Notes on a helical minibinder against 5-formyltetrahydrofolate cyclo-ligase

The surface covered here is a long, mixed patch on 5-formyltetrahydrofolate cyclo-ligase from Euzebya, an enzyme that uses ATP to convert 5-formyltetrahydrofolate to 5,10-methenyltetrahydrofolate. One side is a helix near the target's N-terminus, with greasy residues set among charged ones. The other side is a strand edge and nearby loops, rich in glycine and tyrosine. The binder is a 68-residue minibinder that lays two helices across this patch.

All structures and outcomes below come from a structure prediction model; no assay has measured any of them, and whether any design really binds is unknown.

Target sequence: MDAGQQKIEQRLAAKERRAAVPGDVRARAAARIGERLDPLLGARPGPLLGYAATGDEVSVDAVLRGWLAAARPLALPRVVGPGDLQLHLVTDLDVDLVVGAYGIREPRDVLPTIDPRDVGTVLVPGVCFDRHGGRIGYGGGFYDRLLPRTGAAVRIGICLEVQLVDRVAADPHDAPVDAVVTEGDVYR
Starting binder sequence: SRKERYRRLVRRIDELEQREYEILFQIYAYDPKDPKGRREIEELEREKREVQKEKKRLLAEWKALRAA

Computed backbone of the complex, before any changes:
């Protein structure tokens, strides 16, 4: 089986395992992930780049609200083309977001932008991860294109335990993360 | 063969997911206040429902093959 076929199979299987998780279980997992993220985020300098969870993704909204409540700069991505993300500063998750491409909450386009090189920490969504930072996204290449542009940022993948595999079938253009946080543990 | 059928099924599901993403982006690009835009959105929504229906059917088949 070639690597491309294996990657598609891993993505499909991880999506189905995630979809099978009940909403209350996912919500408790999100709370647990937030607790594990707190010491990793700590006093790290620079803006946090979060994500607005969609569908069966683990929500990080509580983490983002806590970051904003501490008066720390937060960015969220907006789709500006196929595989292309622009980063905007956000100060209020309830006012600053609109439903954009793919049904994802996105920052309003009039909000100030930031250069990805200025980001200190990235919370990275994905479909499938391994415990060594391997990652499979949704197939659009958005984070594979964004992550190399984030300079010295620490990149933290966020997922449920059921989204883990032993080894992601990565290809040369896949962008890994530095750590993966689940409701079960922090993997490095 | 069974292996070949399984591989085709997996690739077909992936193709439908990619088409669904394309449709969502195309819908986003049209102006719903423009009458031509509204008609294009309606046609894309119809196709999206057909894609979702077929994907659901194939996912059930895929789950059955994994359980066996």
């Amino acid at each position: 089986m070639d690597a491309g076929q294996q990657k598609i199979e891993q993505r499909l299987a991880a999506k189905e395992r995630r979809a099978a998780v009940p909403g209350d279980v996912r919500a408790r997992a999100a709370a647990r992930i937030g607790e594990r993220l707190d010491p990793l985020l700590g006093a790290r300098p620079g803006p946090l780049l979060g994500y607005a969870a969609t569908g069966d993704e683990v929500s990080v909204d509580a983490v983002l609200r806590g970051w904003l409540a501490a008066a720390r700069p937060l960015a969220l991505p907006r789709v500006v083309g196929p595989g292309d993300l622009q980063l905007h500063l956000v100060t209020d998750l309830d006012v600053d977001l609109v439903v954009g491409a793919y049904g994802i909450r996105e920052p309003r386009d009039v909000l100030p932008t930031i250069d990805p090189r200025d980001v200190g920490t990235v919370l990275v969504p994905g479909v499938c991860f391994d415990r060594h930072g391997g990652r499979i996204g949704y197939g659009g290449g958005f984070y594979d294109r964004l992550l190399p542009r984030t300079g010295a940022a620490v990149r933290i993948g966020i997922c449920l335990e059921v989204q883990l595999v032993d080894r992601v079938a990565a290809d040369p253009h896949d962008a890994p993360v530095d750590a993966v946080v689940t409701e079960g543990d922090v993997y490095r | 063969s069974r292996k070949e059928r399984y591989r085709r099924l997996v690739r077909r599901i992936d193709e439908l997911e990619q088409r669904e993403y394309e449709i969502l982006f195309q819908i986003y690009a049209y102006d719903p206040k423009d009458p031509k835009g509204r008609r294009e959105i309606e046609e894309l929504e119809r196709e999206k429902r057909e894609v979702q229906k077929e994907k659901k059917r194939l996912l059930a088949e895929w789950k059955a093959l994994r359980a066996a």

In the starting design, the binder's first helix runs along the whole patch. Its V10, I13 and D14 meet I8 and L12 on the target helix, its E17 pairs with target K15, and its Y21, L24, F25 and Y28 sit by the strand and loops around target V79 to P82 and Y102. The second helix adds W62 and K63 beside target E16. Each mutant below is compared with the incumbent, the best design so far.

1. The mutant with F to D at position 25 and Y to H at position 28 shows improved predicted binding to the target, and both changes are carried forward. Binder F25 packs against target V79, G81, P82 and Y102; D25 keeps only P82 but hydrogen-bonds to Y102. Binder Y28 rests on target G100 and A101, while the H28 side chain hydrogen-bonds to the backbone of V79 and packs on V79, V80, A101 and Y102. Polar groups probably suit this strand edge, though the pair does not show which change matters more.

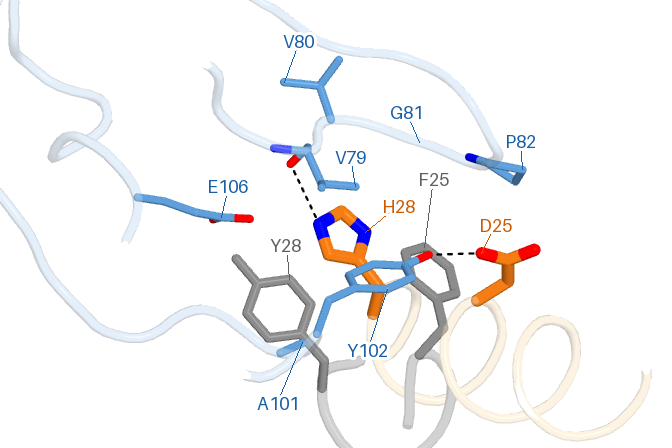
F to D at position 25 and Y to H at position 28, with target V79, V80, G81, P82, A101, Y102 and E106; the old side chains are gray, the new ones orange and the target's residues blue. Dashes in these pictures mark polar contacts in a single prediction; some don't hold up in repeat predictions, and the text doesn't count them.

2. Against the incumbent, E to Q at position 17 with L to R at position 24 is predicted to leave a much poorer binder, so neither is kept. Binder E17 forms a salt bridge with target K15, and neutral Q17 only grazes K15 and Y138. Binder L24 packs on target Y102, whereas R24 settles on nothing. H28 also loses its hold on V79 and V80. Losing a charge pair and a nonpolar contact together is a likely cause, but the two effects cannot be separated here.

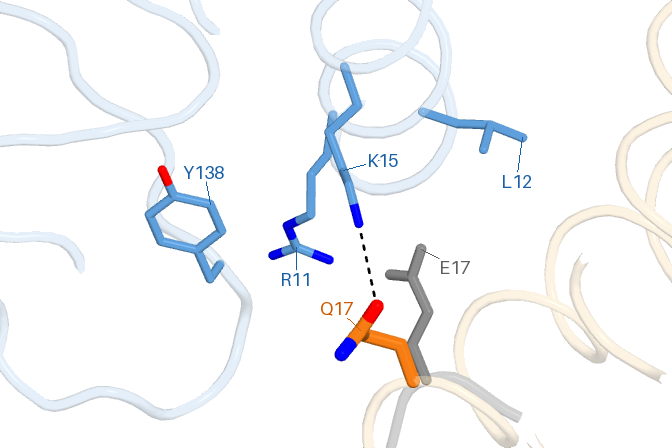
E to Q at position 17, with target R11, L12, K15 and Y138.

3. When introduced into this binder, D to V at position 25 impairs predicted binding, and the incumbent stands. D25 packs on target P82 and hydrogen-bonds to Y102. V25 has only light contact with V79, G81, P82, Y102 and F142, and it cannot make a side-chain hydrogen bond. That lost bond is the probable reason, since a nonpolar side chain gains little here in exchange. The binder's H28 also gives up its packing on V80 and Y102.

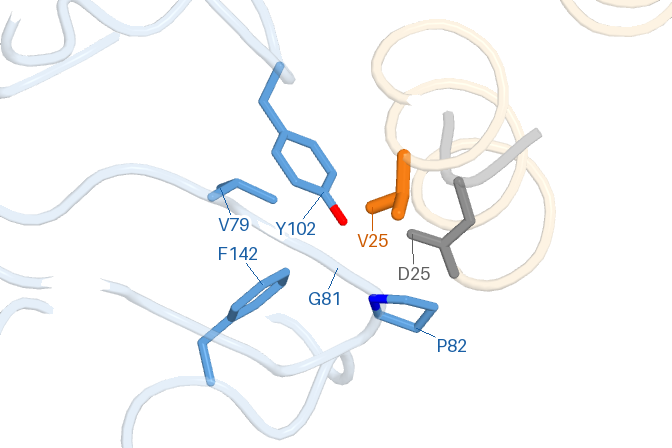
D to V at position 25, with target V79, G81, P82, Y102 and F142.

4. Here D to I at position 14 and K to H at position 63 lower predicted binding sharply, and both are dropped. In the incumbent, binder D14 packs on target I8 and forms a salt bridge with target R11, while binder K63 does the same kind of job against target E16. The mutant has no reliably predicted placement, so its new contacts cannot be read. Isoleucine cannot replace D14's charge, which may contribute, but the share of each change is unknown.

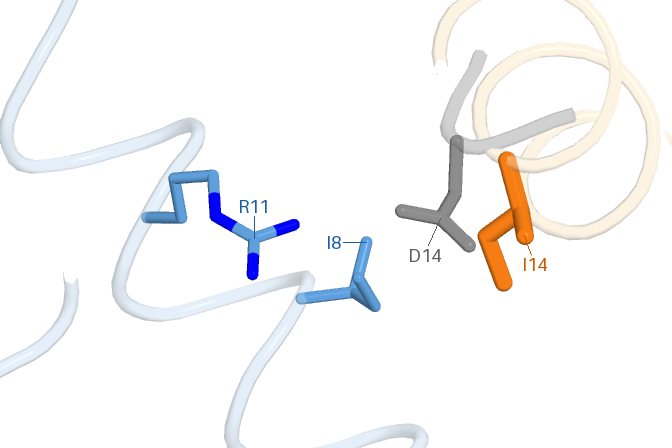
D to I at position 14, with target I8 and R11.

5. The mutant with I to M at position 13 and E to L at position 17 shows much reduced predicted binding, and the incumbent is unchanged. Binder I13 packs on target L12, and E17 pairs with target K15. Once again the model does not settle on a trustworthy arrangement. Leucine has no charge to offer K15, a plausible part of the loss; what the methionine does cannot be told from this pair.

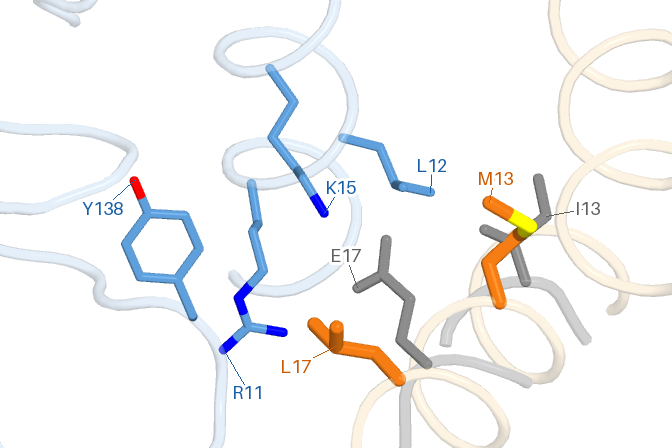
E to L at position 17 and I to M at position 13, with target R11, L12, K15 and Y138.

6. Against the incumbent, H to M at position 28 is predicted to leave a poorer binder, so H28 stays. M28 packs on the same target residues as H28: V79, V80, A101 and Y102. What disappears is the side-chain hydrogen bond to the backbone of V79. Because the packing is matched and binder Y21 even gains contact with Y102, that missing polar link is the likely reason.

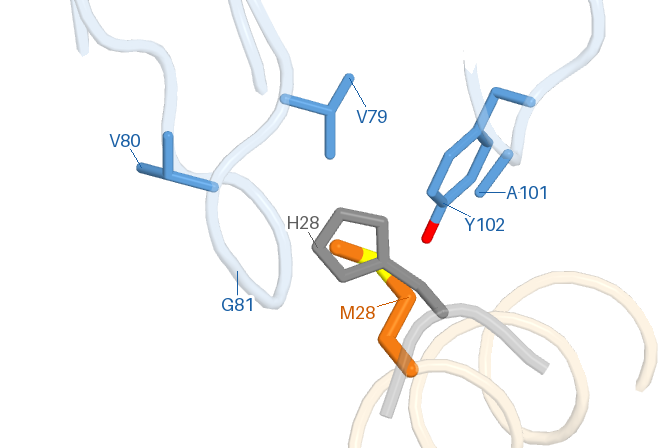
H to M at position 28, with target V79, V80, G81, A101 and Y102.

7. When introduced into this binder, R to L at position 11 and Q to S at position 18 have practically no effect on predicted binding, and they are not carried forward. Binder R11 only skims target Q5, and L11 only skims I8. Binder Q18 lightly meets target R11 and G139, and S18 has no lasting contact. Side chains that contribute this little can probably be exchanged cheaply.

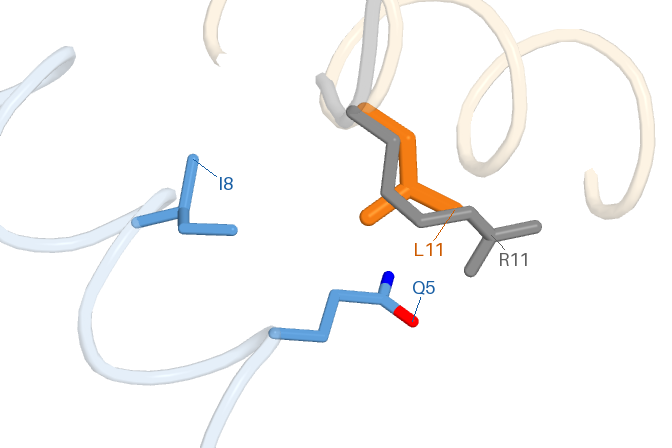
R to L at position 11, with target Q5 and I8.

8. Here V to A at position 10 raises predicted binding, and A10 joins the incumbent. V10 packs on target Q5 and I8, while A10 makes only light contact with Q5, I8, E9 and L12. Elsewhere, binder R11 now packs on Q5 and binder L59 on E16, though Y6 loses a hydrogen bond to E9. The smaller side chain may leave room for its neighbours to settle, but the contacts do not prove it.

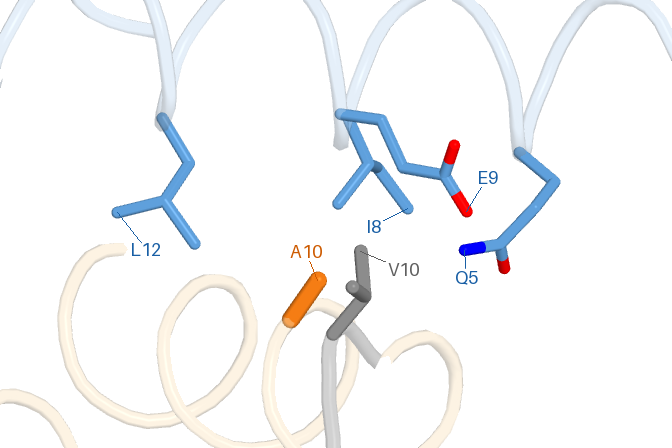
V to A at position 10, with target Q5, I8, E9 and L12.

9. The mutant with A to K at position 10 and R to M at position 11 shows much reduced predicted binding, and the incumbent holds. A10 sits lightly against target Q5, I8, E9 and L12, and binder R11 now hydrogen-bonds to and packs on Q5. No dependable pose emerges for the mutant. A long charged side chain at the tight position 10 is a reasonable suspect, but the loss of R11 is mixed in with it.

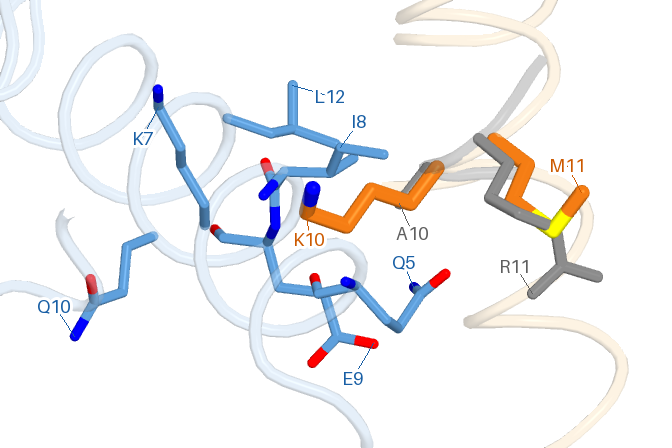
A to K at position 10 and R to M at position 11, laid onto the earlier design's pose, with target Q5, K7, I8, E9, Q10 and L12.

10. Against the incumbent, L to R at position 24 alone is predicted to leave a poorer binder, so L24 is retained. R24 still packs on target Y102, as L24 does, but binder Y21 loses G140 and H28 loses Y102. A charged side chain probably fits this nonpolar contact less well than leucine.

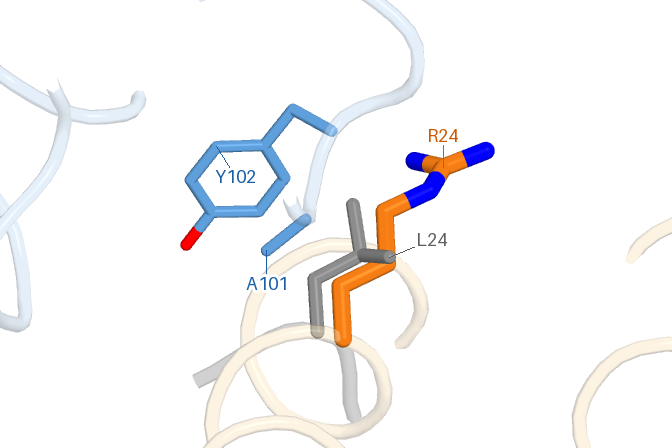
L to R at position 24, with target A101 and Y102.

11. When introduced into this binder, A to P at position 10 and W to F at position 62 strongly impair predicted binding, and neither is adopted. A10 lies in the first helix, lightly touching target Q5, I8, E9 and L12; W62 packs on target L12, A13 and E16. The mutant's placement is too uncertain to interpret. Proline tends to disrupt the middle of a helix, which may account for much of this, while the smaller aromatic at 62 remains untested by itself.

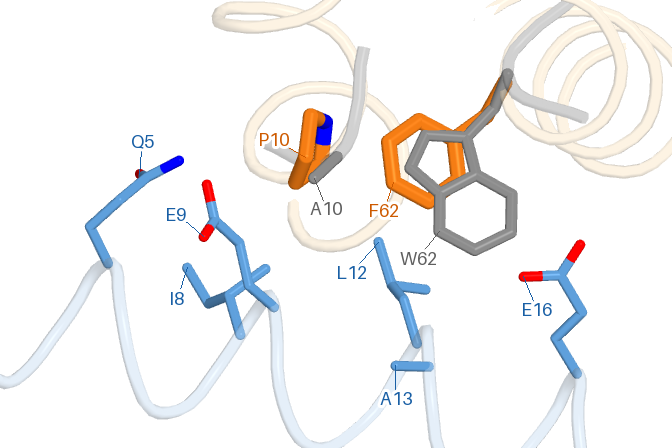
A to P at position 10 and W to F at position 62, with target Q5, I8, E9, L12, A13 and E16.

12. Here D to H at position 14 and Y to W at position 21 raise predicted binding, and both enter the incumbent. H14 keeps the packing on target I8 and exchanges the salt bridge with target R11 for a hydrogen bond. Y21 packs on target Y138 and G140; W21 covers Y102, Y138, G139, G140 and F142, and its side chain still hydrogen-bonds to the backbone of Y138. The larger aromatic surface is a likely source of the gain, although H14 may share in it.

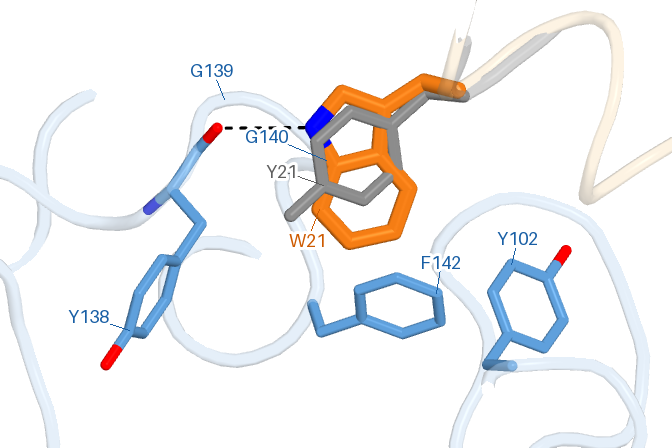
Y to W at position 21, with target Y102, Y138, G139, G140 and F142.

13. The mutant with Y to F at position 6 and L to F at position 24 shows reduced predicted binding, and the incumbent remains. Y6 packs on target E9, but F6 finds no stable partner. F24 packs on both A101 and Y102, one residue more than L24. Meanwhile H28 loses its hydrogen bond to V79 and its packing on V79 and V80. The bulkier F24 may disturb H28, but the change at position 6 clouds the reading.

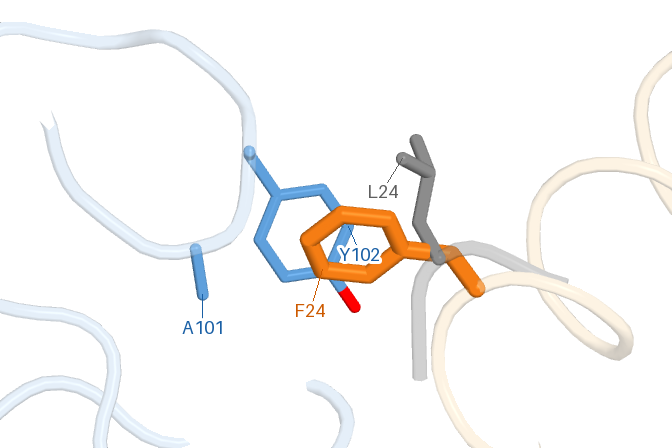
L to F at position 24, with target A101 and Y102.

14. Against the incumbent, E to T at position 17 with L to K at position 59 is predicted to leave a much poorer binder, and both are rejected. E17 holds its salt bridge with target K15, and L59 packs on target E16. The mutant's pose cannot be trusted. Threonine carries no charge to answer K15, which probably hurts; K59 might have been expected to suit E16, so the contacts do not explain its part.

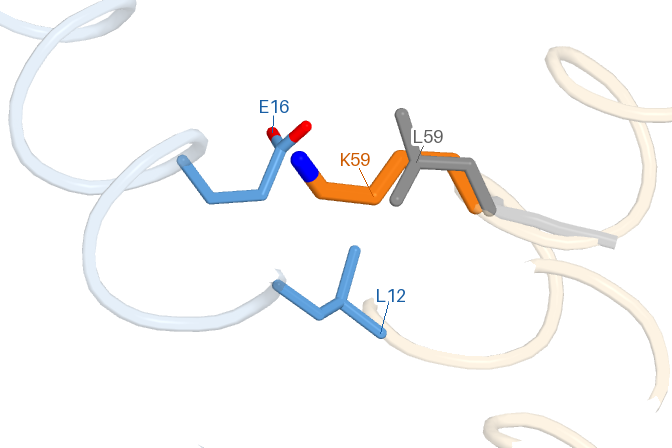
L to K at position 59, laid onto the earlier design's pose, with target L12 and E16.

15. When introduced into this binder, Q to E at position 52 and R to A at position 66 have almost no effect on predicted binding, and the incumbent is left alone. Position 52 has no lasting target contact with either residue. R66 merely brushes target A13, and A66 gives up even that. With so little at stake on the target, a flat result is expected.

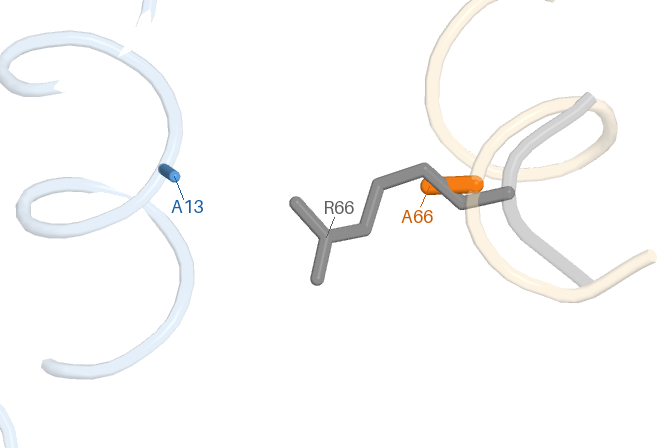
R to A at position 66, with target A13.

16. Here R to H at position 7 and E to R at position 45 keep predicted binding about steady, and neither is carried forward. R7 packs on target M1 and Q5 and forms a salt bridge with E9. H7 hydrogen-bonds to E9 and packs on it instead, and the binder's backbone at this position keeps its hydrogen bond to Q5. One polar link to E9 probably stands in for the other. Position 45 touches nothing on the target.

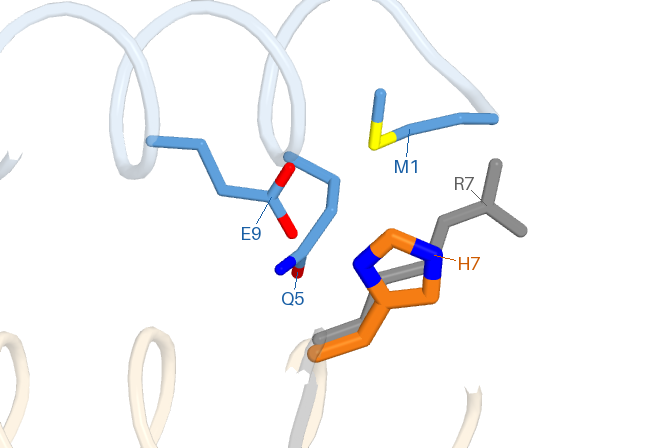
R to H at position 7, with target M1, Q5 and E9.

17. The mutant with E to R at position 45 and L to V at position 65 shows essentially unchanged predicted binding, and the incumbent keeps its residues. Neither position has a lasting target contact before or after, so the contacts offer little reason for any shift.

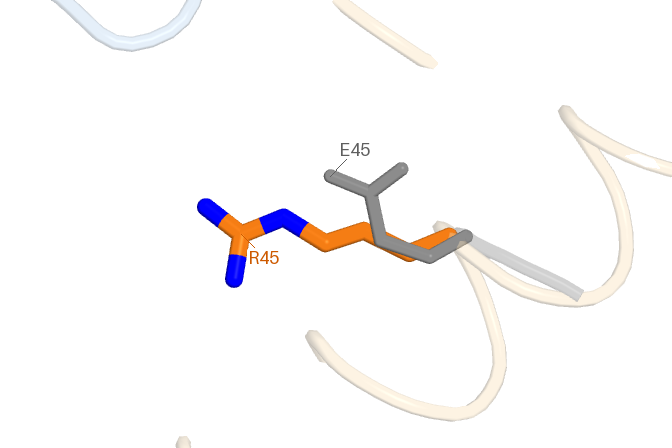
E to R at position 45, with no target residue close enough to be drawn.

The overall best is therefore the incumbent from mutant 12, which carries D25, H28, A10, H14 and W21 and is predicted to bind far better than the starting design.

Final binder sequence: SRKERYRRLARRIHELEQREWEILDQIHAYDPKDPKGRREIEELEREKREVQKEKKRLLAEWKALRAA

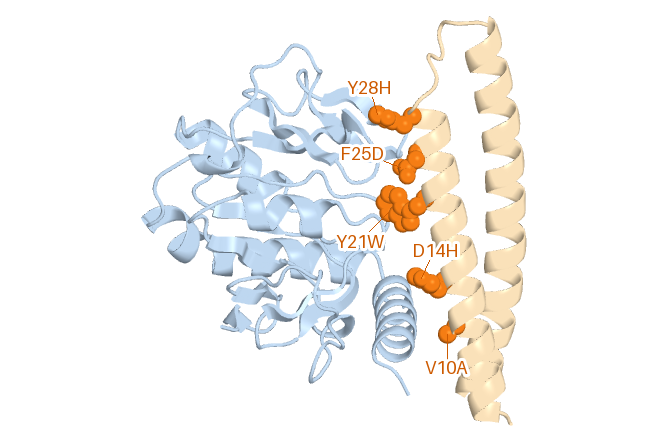
The whole final complex, with the target pale blue, the binder pale orange and the side chains that differ from the start shown as orange spheres.

What this target wants from a binder

Near the strand and loops, the predictions favor polar side chains that also pack. H28 is the clearest case: methionine matches its packing but not its hydrogen bond to V79, and ranks lower. D25, bonded to target Y102, is likewise favored over valine. Between them, position 24 favors leucine against Y102; arginine is poorer by itself, and phenylalanine is poorer in a pair. A broad aromatic at position 21 looks favorable, though W21 arrives together with H14.

Along the target's N-terminal helix, the predictions favor a small alanine at position 10, with lysine and proline there seen only in pairs that fail badly. Position 14 seems to want a side chain that can engage both I8 and target R11, as aspartate and histidine do. An acid at position 17 facing K15 looks important, since all three replacements come with large losses, but each has a partner change. I13, L59, W62 and K63 also make contacts worth keeping, though none is tested alone.

The predictions advise against giving up these charge pairs and hydrogen bonds for plain greasy side chains, and against putting a charge at position 24. Positions 45, 52, 65 and 66 have little or no target contact and look free to vary, while position 7 appears to accept arginine or histidine.